Reading a nanobody interface with an LpdD-like protein

We start with a nanobody that lies along the N-terminal strand of its target and reaches across to the C-terminal helix. The target is an LpdD-like chaperone-like domain-containing protein from Eubacteriales, possibly just one domain of it.

Target sequence: MDLEVKVGSAPCAVRLILTTTQGRGLCGFLTGGEAHVGGVAYAVPRPKSSGEGLIADLSTICGPGHKDVYAAQTVAKQLCLATNETVCICAGLHLDHASQAQIKEMMDNCTQAAQQAAEAYKKMGGQ

Starting nanobody: QVQLQESGGGLVQAGGSLRLSCAASGSSLSDYPIGWYRQAPGKEREQVAGIISENVTAYADSVKGRFTISRDNDTVYLQMNSLKPEDTAVYYCAATYKDDLFGEENVAYWGQGTQVTVSS

Computed backbone of the complex, before any changes:
Amino acid sequence: MDLEVKVGSAPCAVRLILTTTQGRGLCGFLTGGEAHVGGVAYAVPRPKSSGEGLIADLSTICGPGHKDVYAAQTVAKQLCLATNETVCICAGLHLDHASQAQIKEMMDNCTQAAQQAAEAYKKMGGQ
Amino acid sequence: QVQLQESGGGLVQAGGSLRLSCAASGSSLSDYPIGWYRQAPGKEREQVAGIISENVTAYADSVKGRFTISRDNDTVYLQMNSLKPEDTAVYYCAATYKDDLFGEENVAYWGQGTQVTVSS
Repeated sequence: MDLEVKVGSAPCAVRLILTTTQGRGLCGFLTGGEAHVGGVAYAVPRPKSSGEGLIADLSTICGPGHKDVYAAQTVAKQLCLATNETVCICAGLHLDHASQAQIKEMMDNCTQAAQQAAEAYKKMGGQ
Repeated sequence: QVQLQESGGGLVQAGGSLRLSCAASGSSLSDYPIGWYRQAPGKEREQVAGIISENVTAYADSVKGRFTISRDNDTVYLQMNSLKPEDTAVYYCAATYKDDLFGEENVAYWGQGTQVTVSS
């Protein structure tokens, strides 16, 4: 099943669509404002060598917008650590003439979208 | 206690649209994850869409992009577009307690079902 998560209100609303694979990874498209392909992040879970817990090994592909790559890696890492699954996130976030406050709100909404997606995935019987 | 009633089913030609409604009596649906399920003749019942919380929805691969689940207070809707003969089934709405896992095995209340028939 695909999950769809919406957080916030215009103009800073974000939308995260996740495709699931029955425990073999999550693939998502994170958008806000004018949707596009701005950046990609790939996160692989790995047990910490020091003991308990997980680390996310991140790889990124940068488009023209550094904000999109940062959003993609933030969401990919958060989902990876929460679910113990490999995660791939494509992000495209754009607001014309965005203030610093709007940029922060949109980024906070991305973090919240990842949290709600992880909770929903677990509620559906995921990891 | 919650009693669920579906409406909006019927006969439609392929490529057409229908909107199903699910209404509750005796209680509010706003506190329950709601799923839409369907069962075609000779097949197992399958989940096609769900509204897990106000901001979180789920869709089966077979219906994504064609079906949209939404909620308006105590009424849950399933908008079905670009219907195919394969969508022919009895459609059920189902409520799950919010503390249970969301899925068919944890459904607390089932509706009676509404027939959807898509002709070629």

Numbering runs sequentially along each chain, without an antibody scheme. All structures and outcomes here are computed, and none has experimental confirmation.

In CDR2, the nanobody's N55, T57 and Y59 pair backbone to backbone with the target's K6, E4 and D2. The T57 side chain also hydrogen-bonds to E4, and V56 rests on target V5. Nanobody I52 meets A120 and M124 in the helix, and A58 meets M124 as well. CDR3 gathers around target K123, with K98, D100 and F102 bonding through their backbones and L101 leaning against it. From the framework, Q47 touches target M1, while K64 forms a salt bridge with target D2 and D61 brings a like charge close to it.

Every mutation is in the nanobody, and each variant is compared with the parent sequence, the best design up to that point.

1. Relative to the parent sequence, T57V+D99L probably binds far worse. The model finds no reliable placement for it. Valine has threonine's shape but lacks the hydroxyl that bonds to target E4, so that loss is a plausible cause. However, D99, which only grazes target K123, also turns hydrophobic, and we cannot separate the two changes.

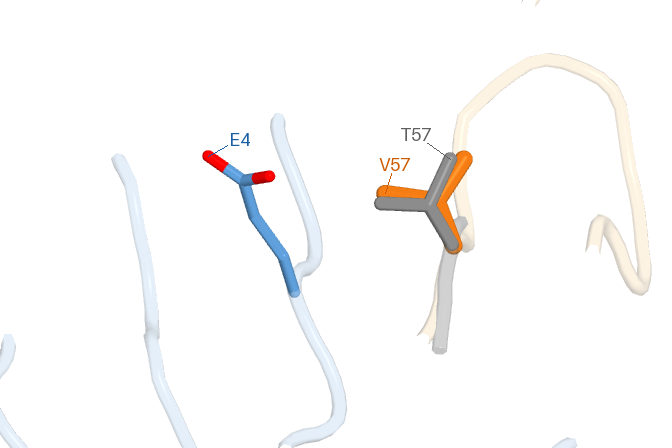
T57V beside target E4, with the old side chain gray, the new one orange and the target's residues blue. In every panel, a dashed line is a polar contact in that particular model; the description keeps to bonds found in a majority of the models.

2. With T57I+F102W applied, binding is presumably much reduced. Again we get no trustworthy complex, and the starting design stays. Isoleucine puts another nonpolar group beside the charged target E4. Tryptophan, meanwhile, enlarges a CDR3 residue whose backbone bonds to target K123, and could disturb that loop.

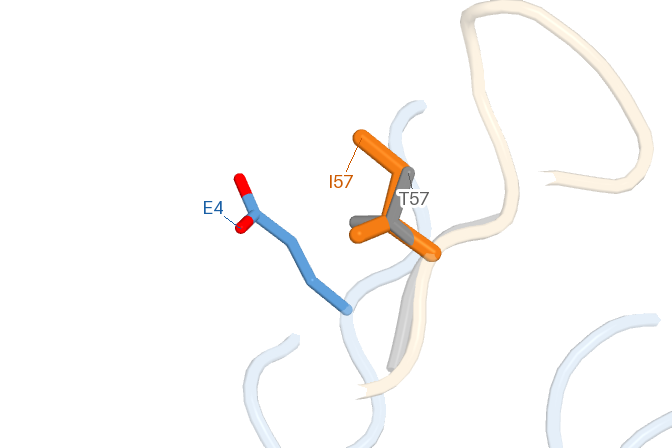
T57I shown with target E4.

3. Where I52F+A58L is made, predicted affinity climbs. I52 lay against target A120 and M124, whereas F52 lies against A120 and K123. L58 keeps alanine's contact with target M124 and extends to M1. The larger side chains likely fill the hydrophobic space between strand and helix more fully, enough to outweigh a lost bond from nanobody D100 to K123. We carry both forward, with the credit shared.

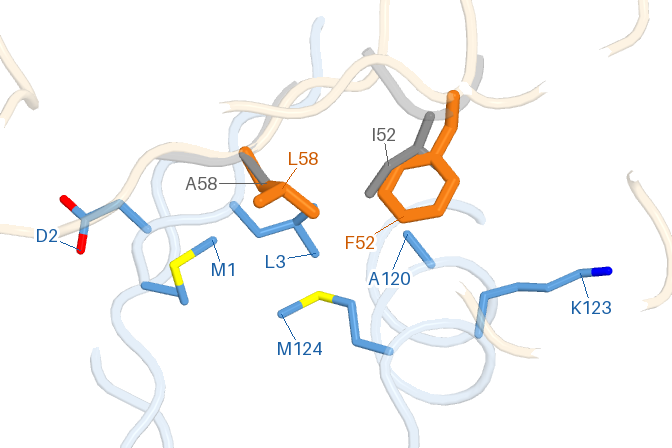
I52F+A58L among target M1, L3, A120, K123 and M124.

4. As a result of L58G+L101V, much of the predicted affinity is lost. The variant has no dependable docked structure. Glycine removes the side chain that spans target M1 and M124, and valine shortens the one resting on target K123 and G125. Less packing at both sites is a reasonable explanation, and glycine may also loosen the CDR2 strand.

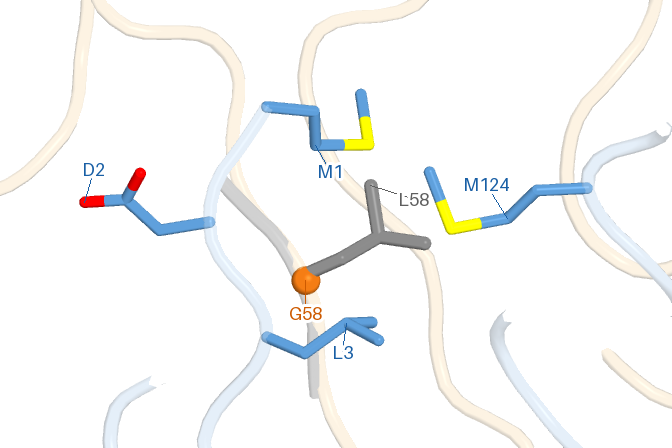
L58G near target M1, L3 and M124.

5. The E54I+L58W pair sharply reduces expected affinity. No convincing binding mode emerges. Tryptophan may be too bulky for the space leucine occupies by target M1 and M124. E54 hardly reaches target K6, but replacing it with isoleucine removes a charge near that lysine and could contribute too.

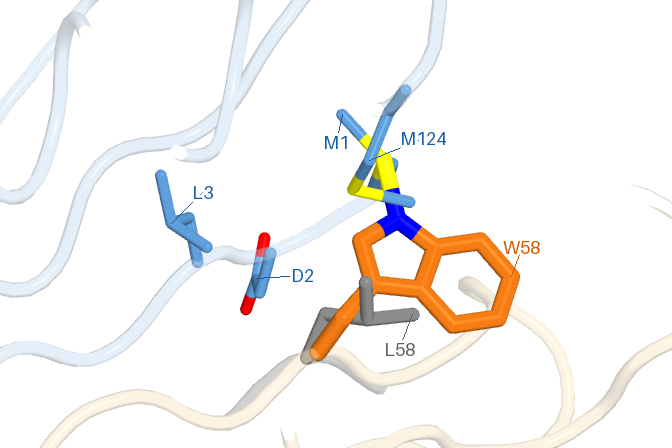
L58W with target M1, L3 and M124.

6. With N55E+L58Y, modelled binding comes out far weaker than for the parent sequence. In the parent, N55 pairs with the backbone of target K6 and lies along that residue. Glutamate might seem a good partner for lysine, yet the complex is too uncertain to show any such bond. A large ring at 58 may again be crowding the site, or the CDR2 turn may depend on asparagine.

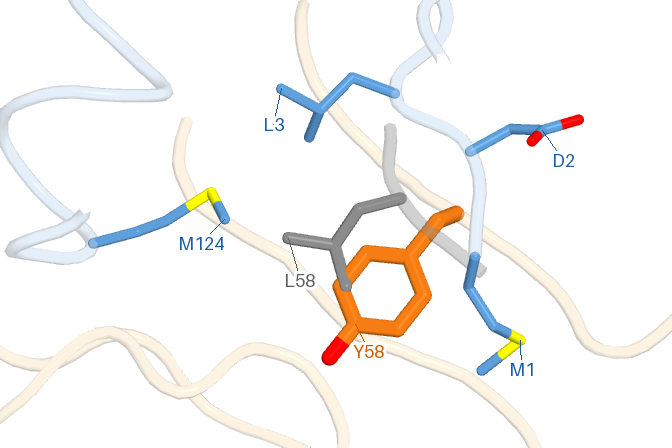
L58Y next to target M1, L3 and M124.

7. Relative to the parent sequence, F52I+F102H probably binds much worse. It cannot be docked with confidence. Returning to isoleucine gives up the ring against target A120 and K123, but the starting design manages with I52. Suspicion therefore leans toward the more polar histidine at 102, where the backbone normally bonds to K123.

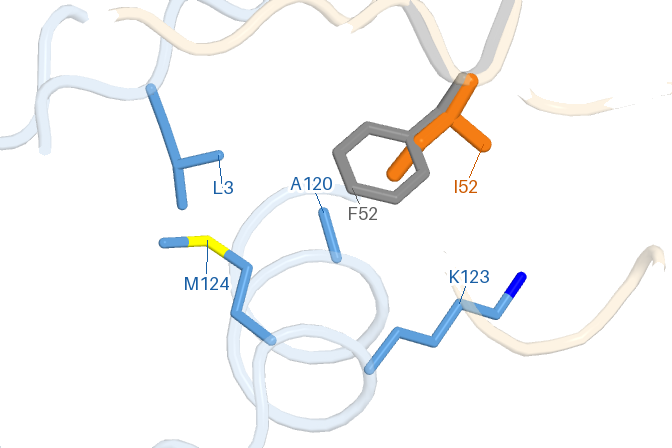
F52I with target L3, A120, K123 and M124.

8. With L101F+F102Y applied, binding is presumably greatly reduced. The model again fails to settle on an arrangement. A rigid ring replaces the leucine against target K123 and G125, and its neighbor gains a hydroxyl. This part of CDR3 may have little room for either, though the contacts cannot tell us which matters.

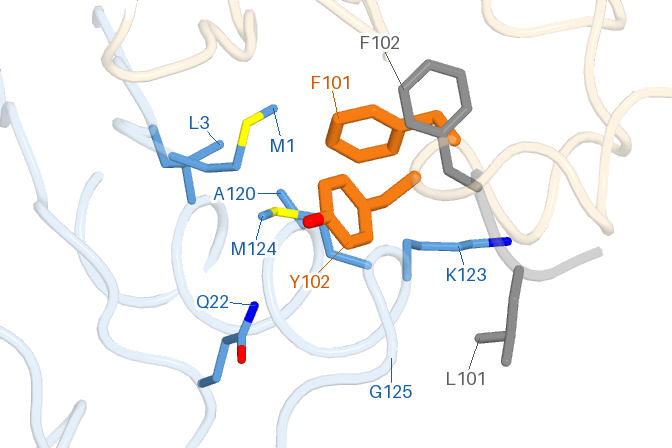
L101F+F102Y laid onto the earlier design's pose, near target A120, K123, M124 and G125.

9. Where L101K+V107A is made, computed affinity climbs. L101 offered only packing, against target K123 and G125. K101 still lies on K123 and adds hydrogen bonds to the backbones of target K122 and G125. That makes chemical sense, because the end of a helix exposes carbonyl oxygens that welcome a positive group. Position 107 has no lasting target contact before or after, though an indirect effect is possible. Both mutations join the parent sequence.

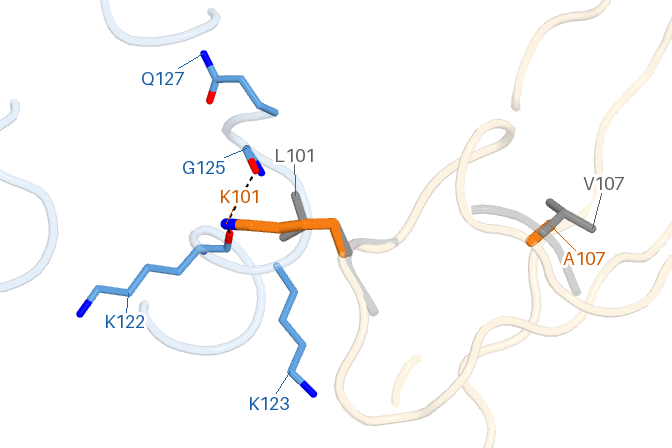
L101K+V107A with target K122, K123, G125 and Q127.

10. As a result of K101L+F102D, a great deal of predicted affinity is lost. No credible complex remains. Leucine cannot make lysine's bonds to the helix end, but earlier parents dock with L101, which points toward the aspartate. F102 bonds to target K123 through its backbone, so its ring may serve to hold the loop in shape. That remains an inference, since it is never changed alone.

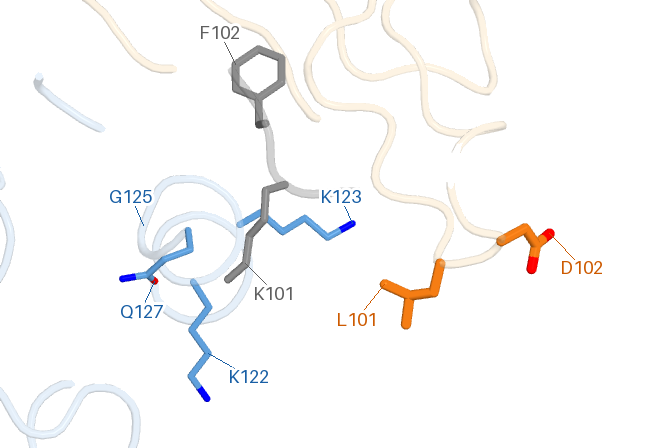
K101L+F102D laid onto the earlier design's pose, beside target K122, K123, G125 and Q127.

11. The L58A+K101L pair reduces expected affinity. This time we can see what goes missing. A58 merely brushes target M1, D2, L3 and M124, where leucine sat firmly on the two methionines. L101 keeps its contact with target K123 but loses the bonds to K122 and G125. Both reversions remove interactions, and we keep neither.

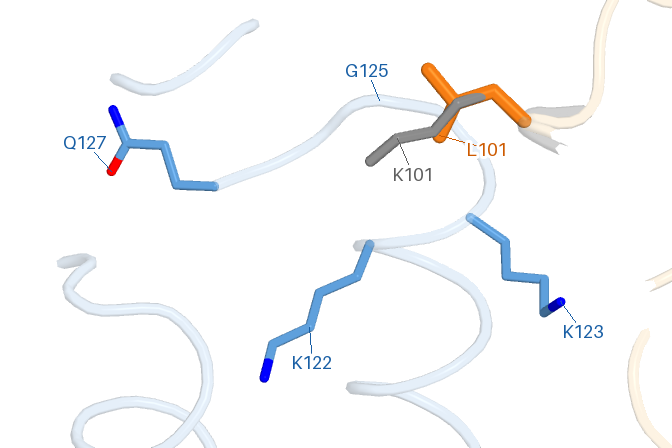
K101L with target K122, K123, G125 and Q127.

12. With L58P+K101R, modelled binding comes out far weaker than for the parent sequence. P58 still contacts target M1 and M124, and adds L3, but proline is a poor strand residue and may strain the backbone pairing on either side. R101 only rests on target G125, without lysine's hydrogen bonds or its contact with K123. Keeping the positive charge does not preserve those interactions here.

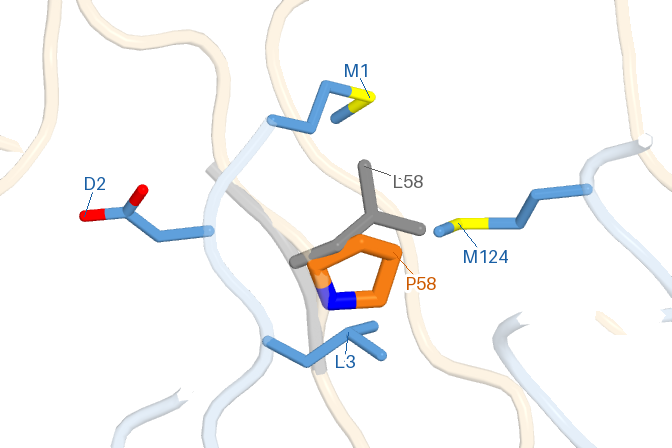
L58P among target M1, L3 and M124.

13. Relative to the parent sequence, V56I+Y59L probably binds about the same. I56 keeps valine's contact with target V5 and reaches Q116 in the helix, with no evident net benefit. L59 makes the same backbone bond to target D2 as tyrosine, which suggests the ring is dispensable. The parent sequence stays.

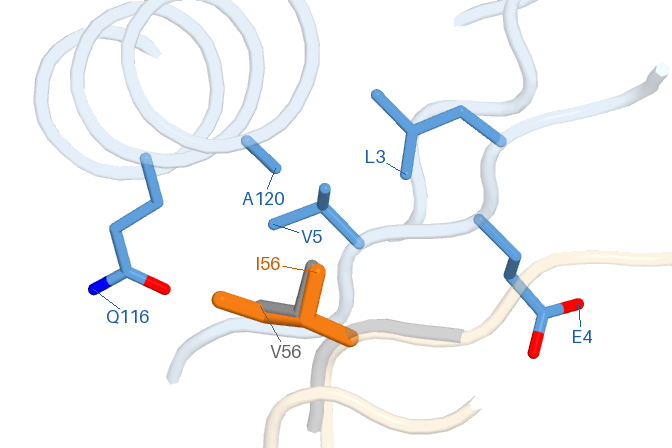
V56I with target L3, V5, Q116 and A120.

14. With F52M+Y59F applied, binding is presumably maintained. Methionine covers target A120 and K123 just as phenylalanine does, so a sizable hydrophobic group seems sufficient at 52. F59 drops the hydroxyl and keeps the backbone bond to target D2. With nothing clearly gained, neither mutation is carried forward.

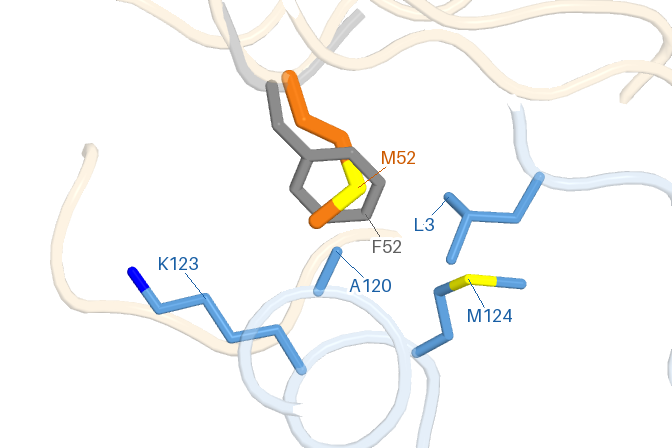
F52M against target L3, A120, K123 and M124.

15. Where P33M+T57S is made, predicted affinity climbs. P33 in CDR1 has no persistent contact, but methionine reaches target K123, whose long hydrocarbon stem suits a nonpolar partner. In this parent, T57 bonds to target E4 only through the backbone, and S57 keeps that bond while restoring the side-chain one. Nanobody F52 also gains contact with target L3, and N55 stops packing against K6. Either mutation could drive the gain, and we keep both.

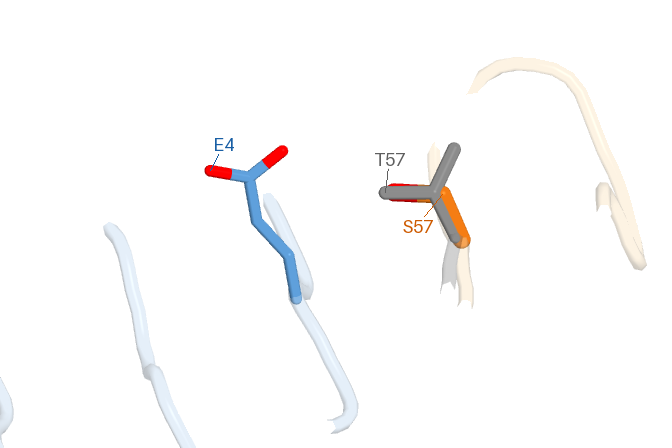
T57S beside target E4.

16. As a result of Y59I+D100T, computed affinity is essentially neither gained nor lost. I59 preserves the backbone bond to target D2, and T100, like the aspartate, only skims target K123. Framework residues Q47 and A60 pick up contacts with target M1, without a clear payoff. The parent sequence stands.

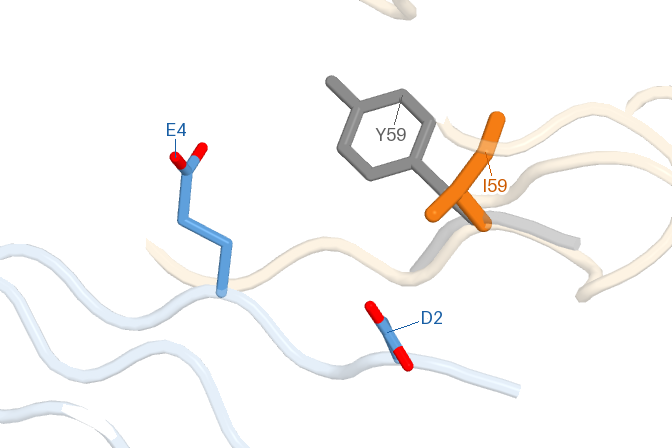
Y59I with target D2 and E4.

The best design overall is variant 15, carrying P33M+I52F+T57S+A58L+L101K+V107A. It is predicted to bind far better than the start, with a confidently modelled interface.

Final nanobody: QVQLQESGGGLVQAGGSLRLSCAASGSSLSDYMIGWYRQAPGKEREQVAGIFSENVSLYADSVKGRFTISRDNDTVYLQMNSLKPEDTAVYYCAATYKDDKFGEENAAYWGQGTQVTVSS

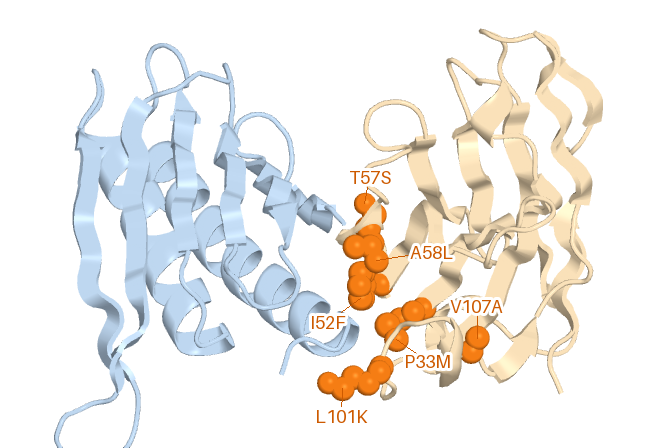
The whole final complex, with the target pale blue, the nanobody pale orange and the side chains that differ from the start as orange spheres.

So what does this target want? The predictions favor a CDR2 strand whose positions 55, 57 and 59 pair with the backbones of target K6, E4 and D2, with framework K64 nearby for a salt bridge. Position 57 does best with a small hydroxyl side chain for E4. Position 59 accepts several hydrophobic residues, and 56 takes valine or isoleucine.

Between the target's strand and helix, they favor phenylalanine or methionine at nanobody 52, and leucine at 58 against target M1, L3 and M124. Around target K123 and the helix end, they favor methionine at 33, lysine at 101, and the original K98 and F102.

They disfavor nonpolar residues at 57, and glycine, proline or large rings at 58. Variants with valine, phenylalanine or arginine at 101 also fare badly, as does every one that replaces F102. Because all these mutations come in pairs, each individual warning remains an inference.